# Side-chain swaps in a minibinder for an RraA family protein

The target was an RraA family protein from Pseudomonadota.

Target sequence: MTETGLRIEPRVEGLSARQREAFSGLPVAALSDCMGRGTGTMHLAPRHGDAPLVGNAVTVKPRPGDNLMIHKAFELLQAGDVLVVDGGGAASGNALVGELMMQMAQRKGVAGFVIDGAVRDVAGFRQAGFPCYSRGVTHRGPYKDGLGEINTVVTIDGMVVFPGDLIVADIDGVLAIRPENAADVLERAIRHVEKERAFSAALASDSVDRAWVDARIASLRGVHG

Starting minibinder: SDILEEYLDEDELDDFDDDDREEIYERGEELLEEIEERYPDNEEVKFLAEMFRHLLLIFADPKGVSAEEQREVIKEYAEKLREAMR

The predicted pose of the binder on its target:
Amino acid sequence: MTETGLRIEPRVEGLSARQREAFSGLPVAALSDCMGRGTGTMHLAPRHGDAPLVGNAVTVKPRPGDNLMIHKAFELLQAGDVLVVDGGGAASGNALVGELMMQMAQRKGVAGFVIDGAVRDVAGFRQAGFPCYSRGVTHRGPYKDGLGEINTVVTIDGMVVFPGDLIVADIDGVLAIRPENAADVLERAIRHVEKERAFSAALASDSVDRAWVDARIASLRGVHG
Amino acid sequence: SDILEEYLDEDELDDFDDDDREEIYERGEELLEEIEERYPDNEEVKFLAEMFRHLLLIFADPKGVSAEEQREVIKEYAEKLREAMR
Repeated sequence: MTETGLRIEPRVEGLSARQREAFSGLPVAALSDCMGRGTGTMHLAPRHGDAPLVGNAVTVKPRPGDNLMIHKAFELLQAGDVLVVDGGGAASGNALVGELMMQMAQRKGVAGFVIDGAVRDVAGFRQAGFPCYSRGVTHRGPYKDGLGEINTVVTIDGMVVFPGDLIVADIDGVLAIRPENAADVLERAIRHVEKERAFSAALASDSVDRAWVDARIASLRGVHG
Repeated sequence: SDILEEYLDEDELDDFDDDDREEIYERGEELLEEIEERYPDNEEVKFLAEMFRHLLLIFADPKGVSAEEQREVIKEYAEKLREAMR
């Protein structure tokens, strides 16, 4: 029986690499609008710059402040994977990854890091342009003494992430998309982007109809009769 | 124009099933390459081609998406491209 001790589950690949590529270039905000606006991160920040991230989730739940299980997870990481770490949500404490872990990830073709916890060596992430989203930054290095879980369901800044979920991220934040919903979400997002482009064109020609604003206000005031 | 008929004929698409998904994808990519050559400066065509490519990628090997759904989306975007090329 494993409770909060050691648990290592097989890697899951939910979408193919080609299917994940279909999400490249789409804004996270557009995808979020098509998912009900109730999911995604609020407190993770990019540490590498503006480059977006798309990849397959490999999840890790280490002991707080410890990266032994993150090191173990590298045995399972493959090209196009995103290392997703549930560090317990603390922006302080000990950094879970830094430049050396980034270099290991780069050699394996790992697409990036999503860390609900702290990282270090931000200059390294920025210079390499290697996607890294984290709750915080600290110089304090990790311990290597704790067991934990790999490829179990985790929570990242209140967002539930399953192993094999599609991870999409940009400067607006991180979003996890269930593989079985991905095609529907993408199709909705494409139509959303088309609608926004039409609005921008109408704005440029000074022909935007904003009557819906007053209509919506009236509707929400509960005008009865 | 008739370029869409050359790569993605609607009558032929109506007969495609799950066994034809990769062929539809390949034809779609070939169409987009030709469109990019013929209309390099048409911004509406470029935008619609970009949107179409996202859909080609996700539907080429999607679990839970039927060949019928793939065909309907492809027909829809083929018509949008046709209109933009006029």

All structures and effects on binding were computed with a model rather than measured.

## The face of binder helix 4

Round 1 swapped H to L at position 54, and the binder's predicted affinity for the target fell. In binder helix 4, H54 had hydrogen-bonded to the backbone of target A22 while resting against target L26 and I190. Leucine touched the same residues, but its side chain could not form the bond, which probably explained the decline. Binder I58 also lost contact with target A22.

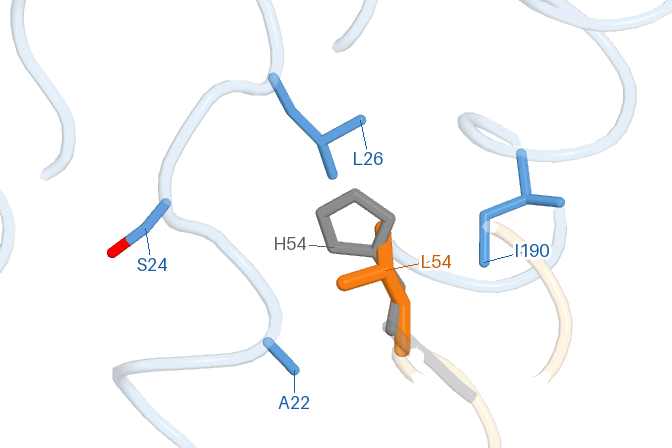
H to L at position 54, with the old side chain in gray, the new one in orange and target A22, S24, L26 and I190 in blue. The close-ups each come from a single predicted structure, whose polar contacts are dashed; a bond that most other predictions lack is treated as absent in the text.

In round 2, L to Q at position 55 was expected to weaken the complex. L55, in helix 4, had lain against target I190. Glutamine kept that contact and added a hydrogen bond to target E187, but the bond apparently did not repay the cost of placing a polar amide against a hydrophobic surface.

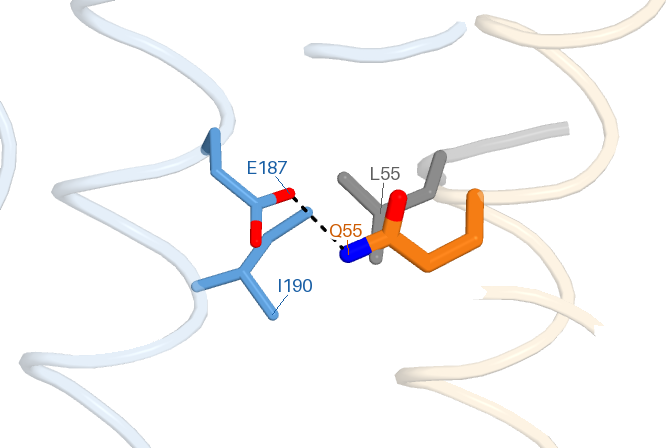
L to Q at position 55, beside target E187 and I190.

For the round 3 variant, M to Y at position 51, the computed strength of binding shrank sharply. M51, in helix 4, had contacted target I190. The tyrosine could not be placed reliably, so its contacts offered no explanation, although a rigid ring may have fitted poorly where flexible methionine had been.

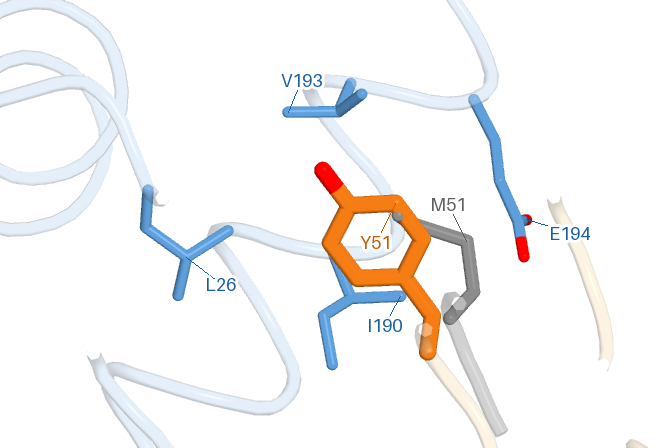
M to Y at position 51, with target L26, I190, V193 and E194.

## The ends of helix 4 and the adjoining loop

With K to Q at position 63 introduced in round 4, predicted affinity held roughly steady. This loop lysine had only grazed target Q19, and glutamine made no lasting contact, so there seemed little to lose or gain. The starting sequence remained the working design.

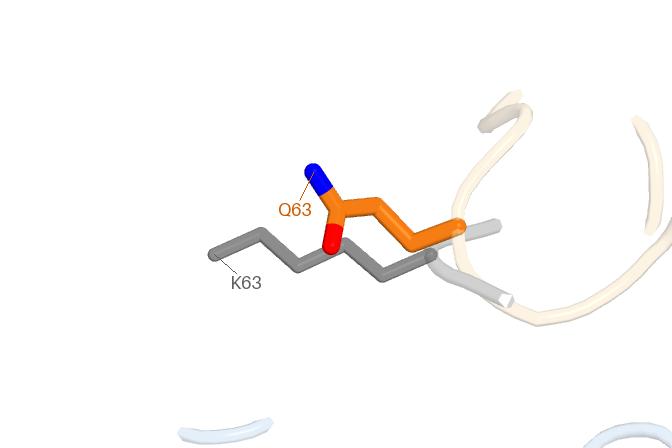
K to Q at position 63, with no target residue near enough to be drawn.

The round 5 swap, F to Y at position 47, was predicted to loosen the complex. F47, early in helix 4, had nestled against target V193, E194 and R197. Tyrosine gained a hydrogen bond to the backbone of E194 but lost V193, suggesting that the hydrophobic contact was worth more than the added bond.

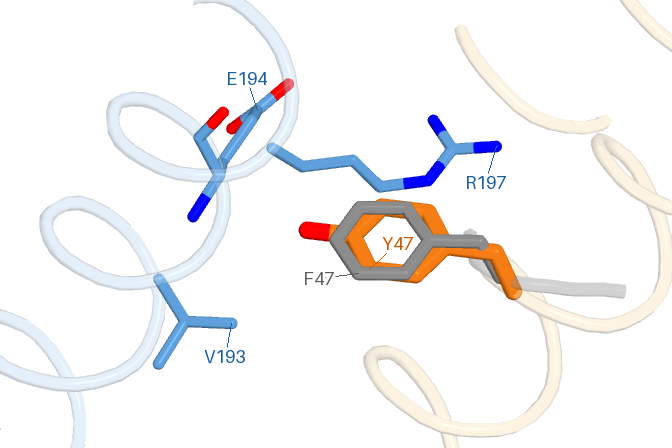
F to Y at position 47, facing target V193, E194 and R197.

For D to N at position 61, in round 6, modelled binding strength diminished. Asparagine preserved this loop position's backbone hydrogen bond to target Q19 and also leaned against that residue. The contacts did not explain the decline, though the lost negative charge may have mattered near target R18.

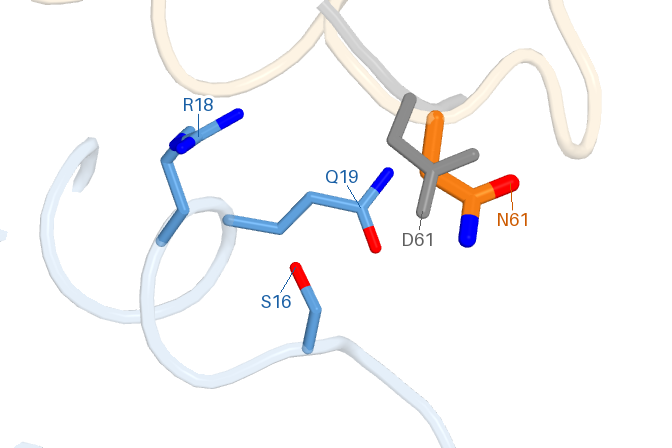
D to N at position 61, near target S16, R18 and Q19.

With L to M at position 57 introduced in round 7, computed affinity stayed about the same. Both side chains reached from helix 4 to target R18, E21 and A22, although binder I58 lost its contact with A22 after the swap. The site appeared to accept either hydrophobic residue, and the working design kept leucine.

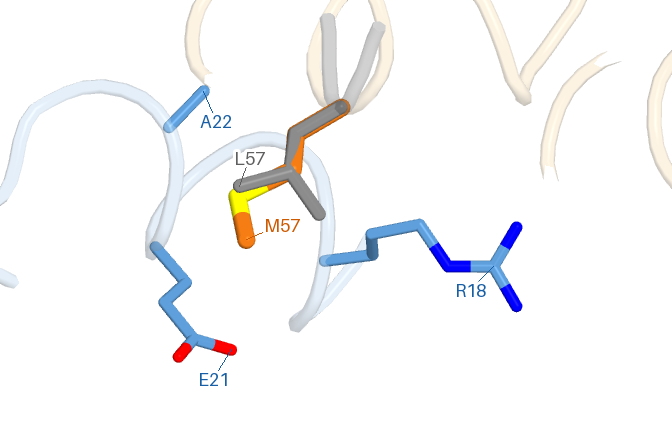
L to M at position 57, against target R18, E21 and A22.

## Helices 4 and 5 along the target's I190 helix

In round 8, Y to I at position 77 was expected to weaken the complex. Y77, in binder helix 5, had touched target I190 and E194 and hydrogen-bonded to the latter. Isoleucine, shorter and lacking a hydroxyl, made no stable contact, presumably because it could not span the gap. A new backbone hydrogen bond between binder K63 and target Q19 did not compensate.

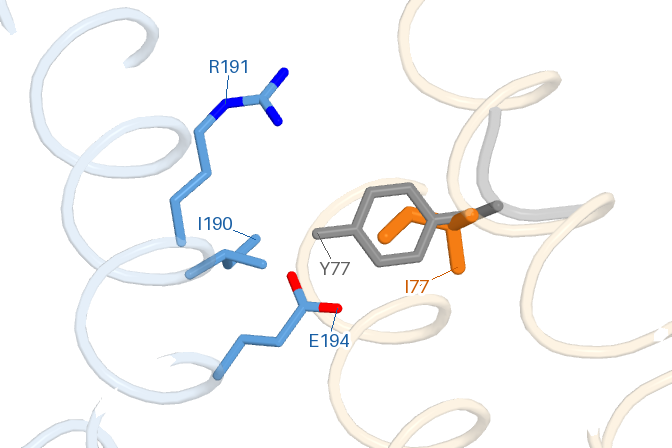
Y to I at position 77, with target I190, R191 and E194.

For the round 9 variant, M to V at position 51, predicted binding strength dropped steeply. Valine still touched target I190, but binder H54 no longer did, while binder K63 gained a salt bridge to target E13. These changes hardly accounted for so large a loss. Since tyrosine had also fared badly, the position probably needed a long, flexible, unbranched side chain.

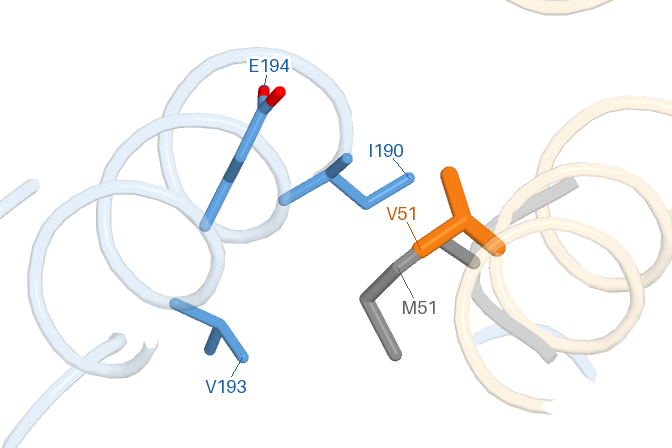
M to V at position 51, with target I190, V193 and E194.

With E to Q at position 69 introduced in round 10, predicted affinity rose. E69, in helix 5, had made no lasting target contact, whereas glutamine hydrogen-bonded to target D184. An amide can donate a bond to a carboxylate that would repel glutamate, which likely contributed.

Elsewhere, binder L55 reached target L186, and binder K63 gained backbone-mediated hydrogen bonds with target E13 and Q19. Binder K80 also no longer sat near the like charge of target R191. The swap entered the working design.

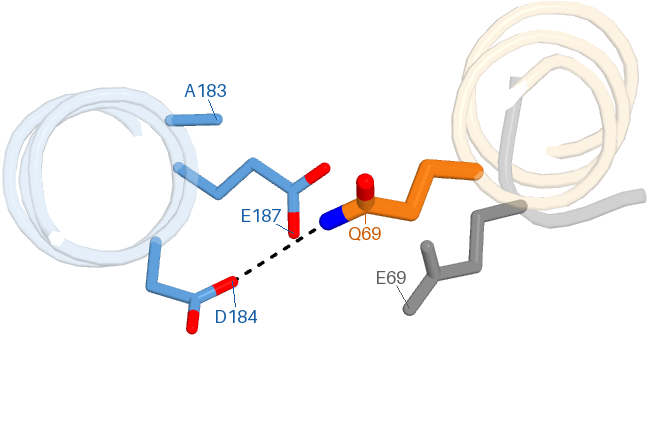
E to Q at position 69, beside target A183, D184 and E187.

The round 11 swap, E to R at position 44, was predicted to weaken the complex relative to the new working design. E44, in helix 4, had formed a salt bridge with target R197. Arginine only brushed that residue, as might be expected of two positive side chains. The contact of binder L55 with target L186 and the bond of binder K63 with target Q19 also disappeared.

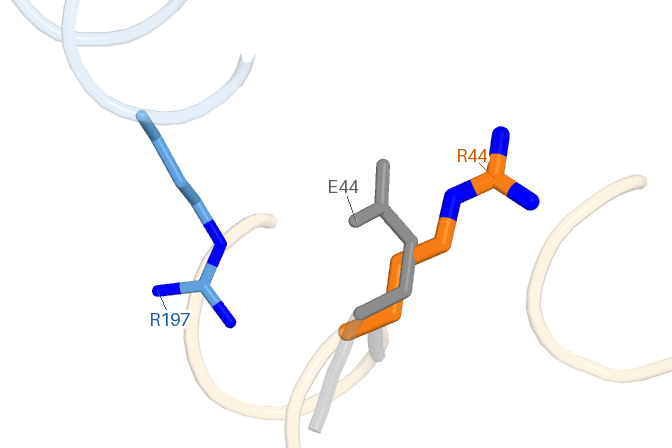
E to R at position 44, opposite target R197.

For Q to L at position 69, in round 12, computed binding strength shrank greatly. Leucine gave up the hydrogen bond to target D184 and scarcely reached target E187. Binder L55 lost target L186 and E187, and binder K80 was again close to target R191. Because leucine was also neutral, glutamine's benefit seemed to depend on its polar amide and not merely on the removal of a charge.

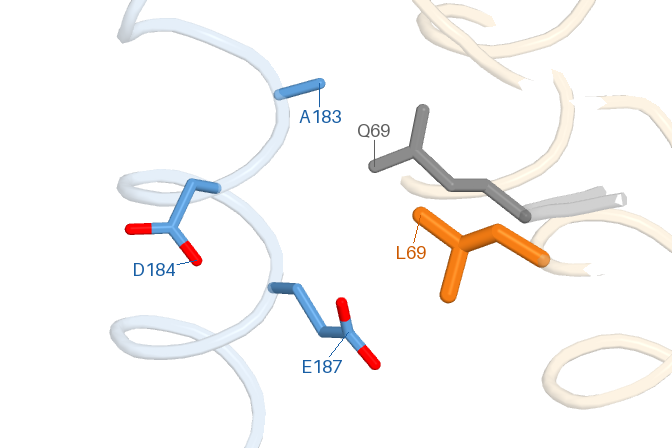
Q to L at position 69, with target A183, D184 and E187.

With Y to F at position 77 introduced in round 13, modelled affinity fell. In the working design, Y77 both touched and hydrogen-bonded to target E194. Phenylalanine settled against target I190 instead, and binder L55 lost target L186 and E187. Together with the isoleucine result, this suggested that a hydrophobic group was insufficient without the hydroxyl.

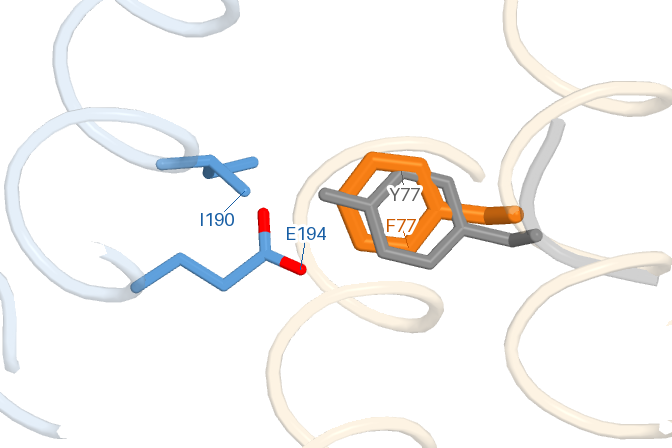
Y to F at position 77, near target I190 and E194.

## Helix 4 opposite target A22

In round 14, H to Y at position 54 was expected to weaken the complex. Tyrosine lay against target A22, G25 and L26, but lacked histidine's contact with target I190 and its hydrogen bond to the A22 backbone. Leucine had forfeited the same bond, so histidine's advantage probably lay in a well-placed ring nitrogen.

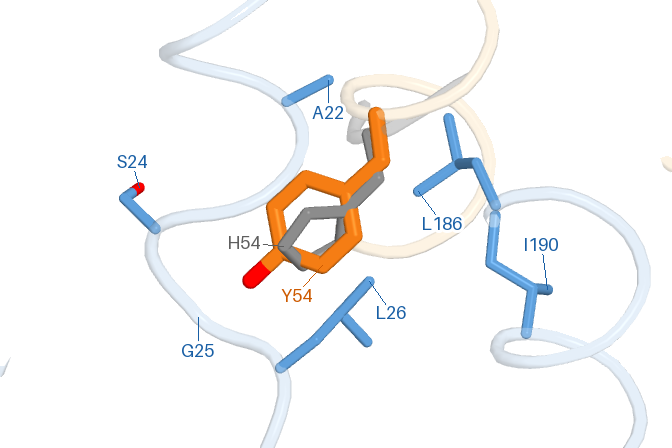
H to Y at position 54, among target A22, S24, G25, L26, L186 and I190.

For the round 15 variant, I to F at position 58, predicted binding strength grew. I58, in helix 4, had sat among target Q19, A22, F23, A183 and L186. Phenylalanine kept these neighbors and also reached target L15 and A182, apparently filling a largely hydrophobic pocket more completely. Binder F59 gained contacts with target A183 and E187.

The gain came even though binder positions 58 and 61 lost their backbone hydrogen bonds to target Q19 and binder E76 approached the like charge of target E187. The swap was kept.

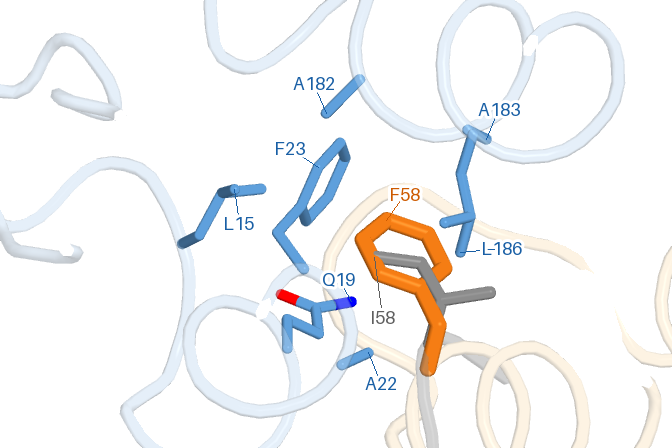
I to F at position 58, among target L15, Q19, A22, F23, A182, A183 and L186.

## The whole interface

The best design combined E to Q at position 69 with I to F at position 58. It was predicted to bind far better than the starting design, and its interface was modelled with confidence.

Final sequence: SDILEEYLDEDELDDFDDDDREEIYERGEELLEEIEERYPDNEEVKFLAEMFRHLLLFFADPKGVSAEQQREVIKEYAEKLREAMR

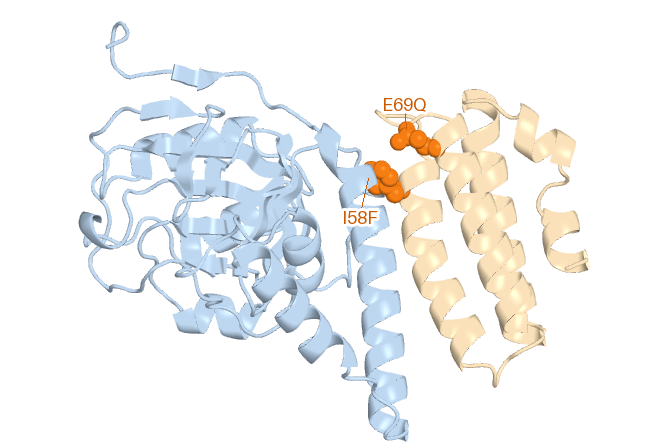
The final complex, with the target in pale blue, the binder in pale orange and the swapped side chains, F58 and Q69, as orange spheres.

The predictions favored a hydrophobic face on binder helix 4: phenylalanine at 58 in the pocket around target F23 and L186, methionine at 51 and leucine at 55 against target I190, and phenylalanine at 47 against target V193. Position 57 accepted leucine or methionine.

Around this face, they favored well-matched polar partners: binder H54 for the backbone of target A22, binder Q69 for target D184, binder Y77 for target E194 and binder E44 for target R197, with aspartate retained at loop position 61. They argued most strongly against tyrosine or valine at 51 and leucine at 69. They also disfavored adding polarity at 47 or 55, reversing the charge at 44, and giving up the hydrogen bonds at 54 and 77.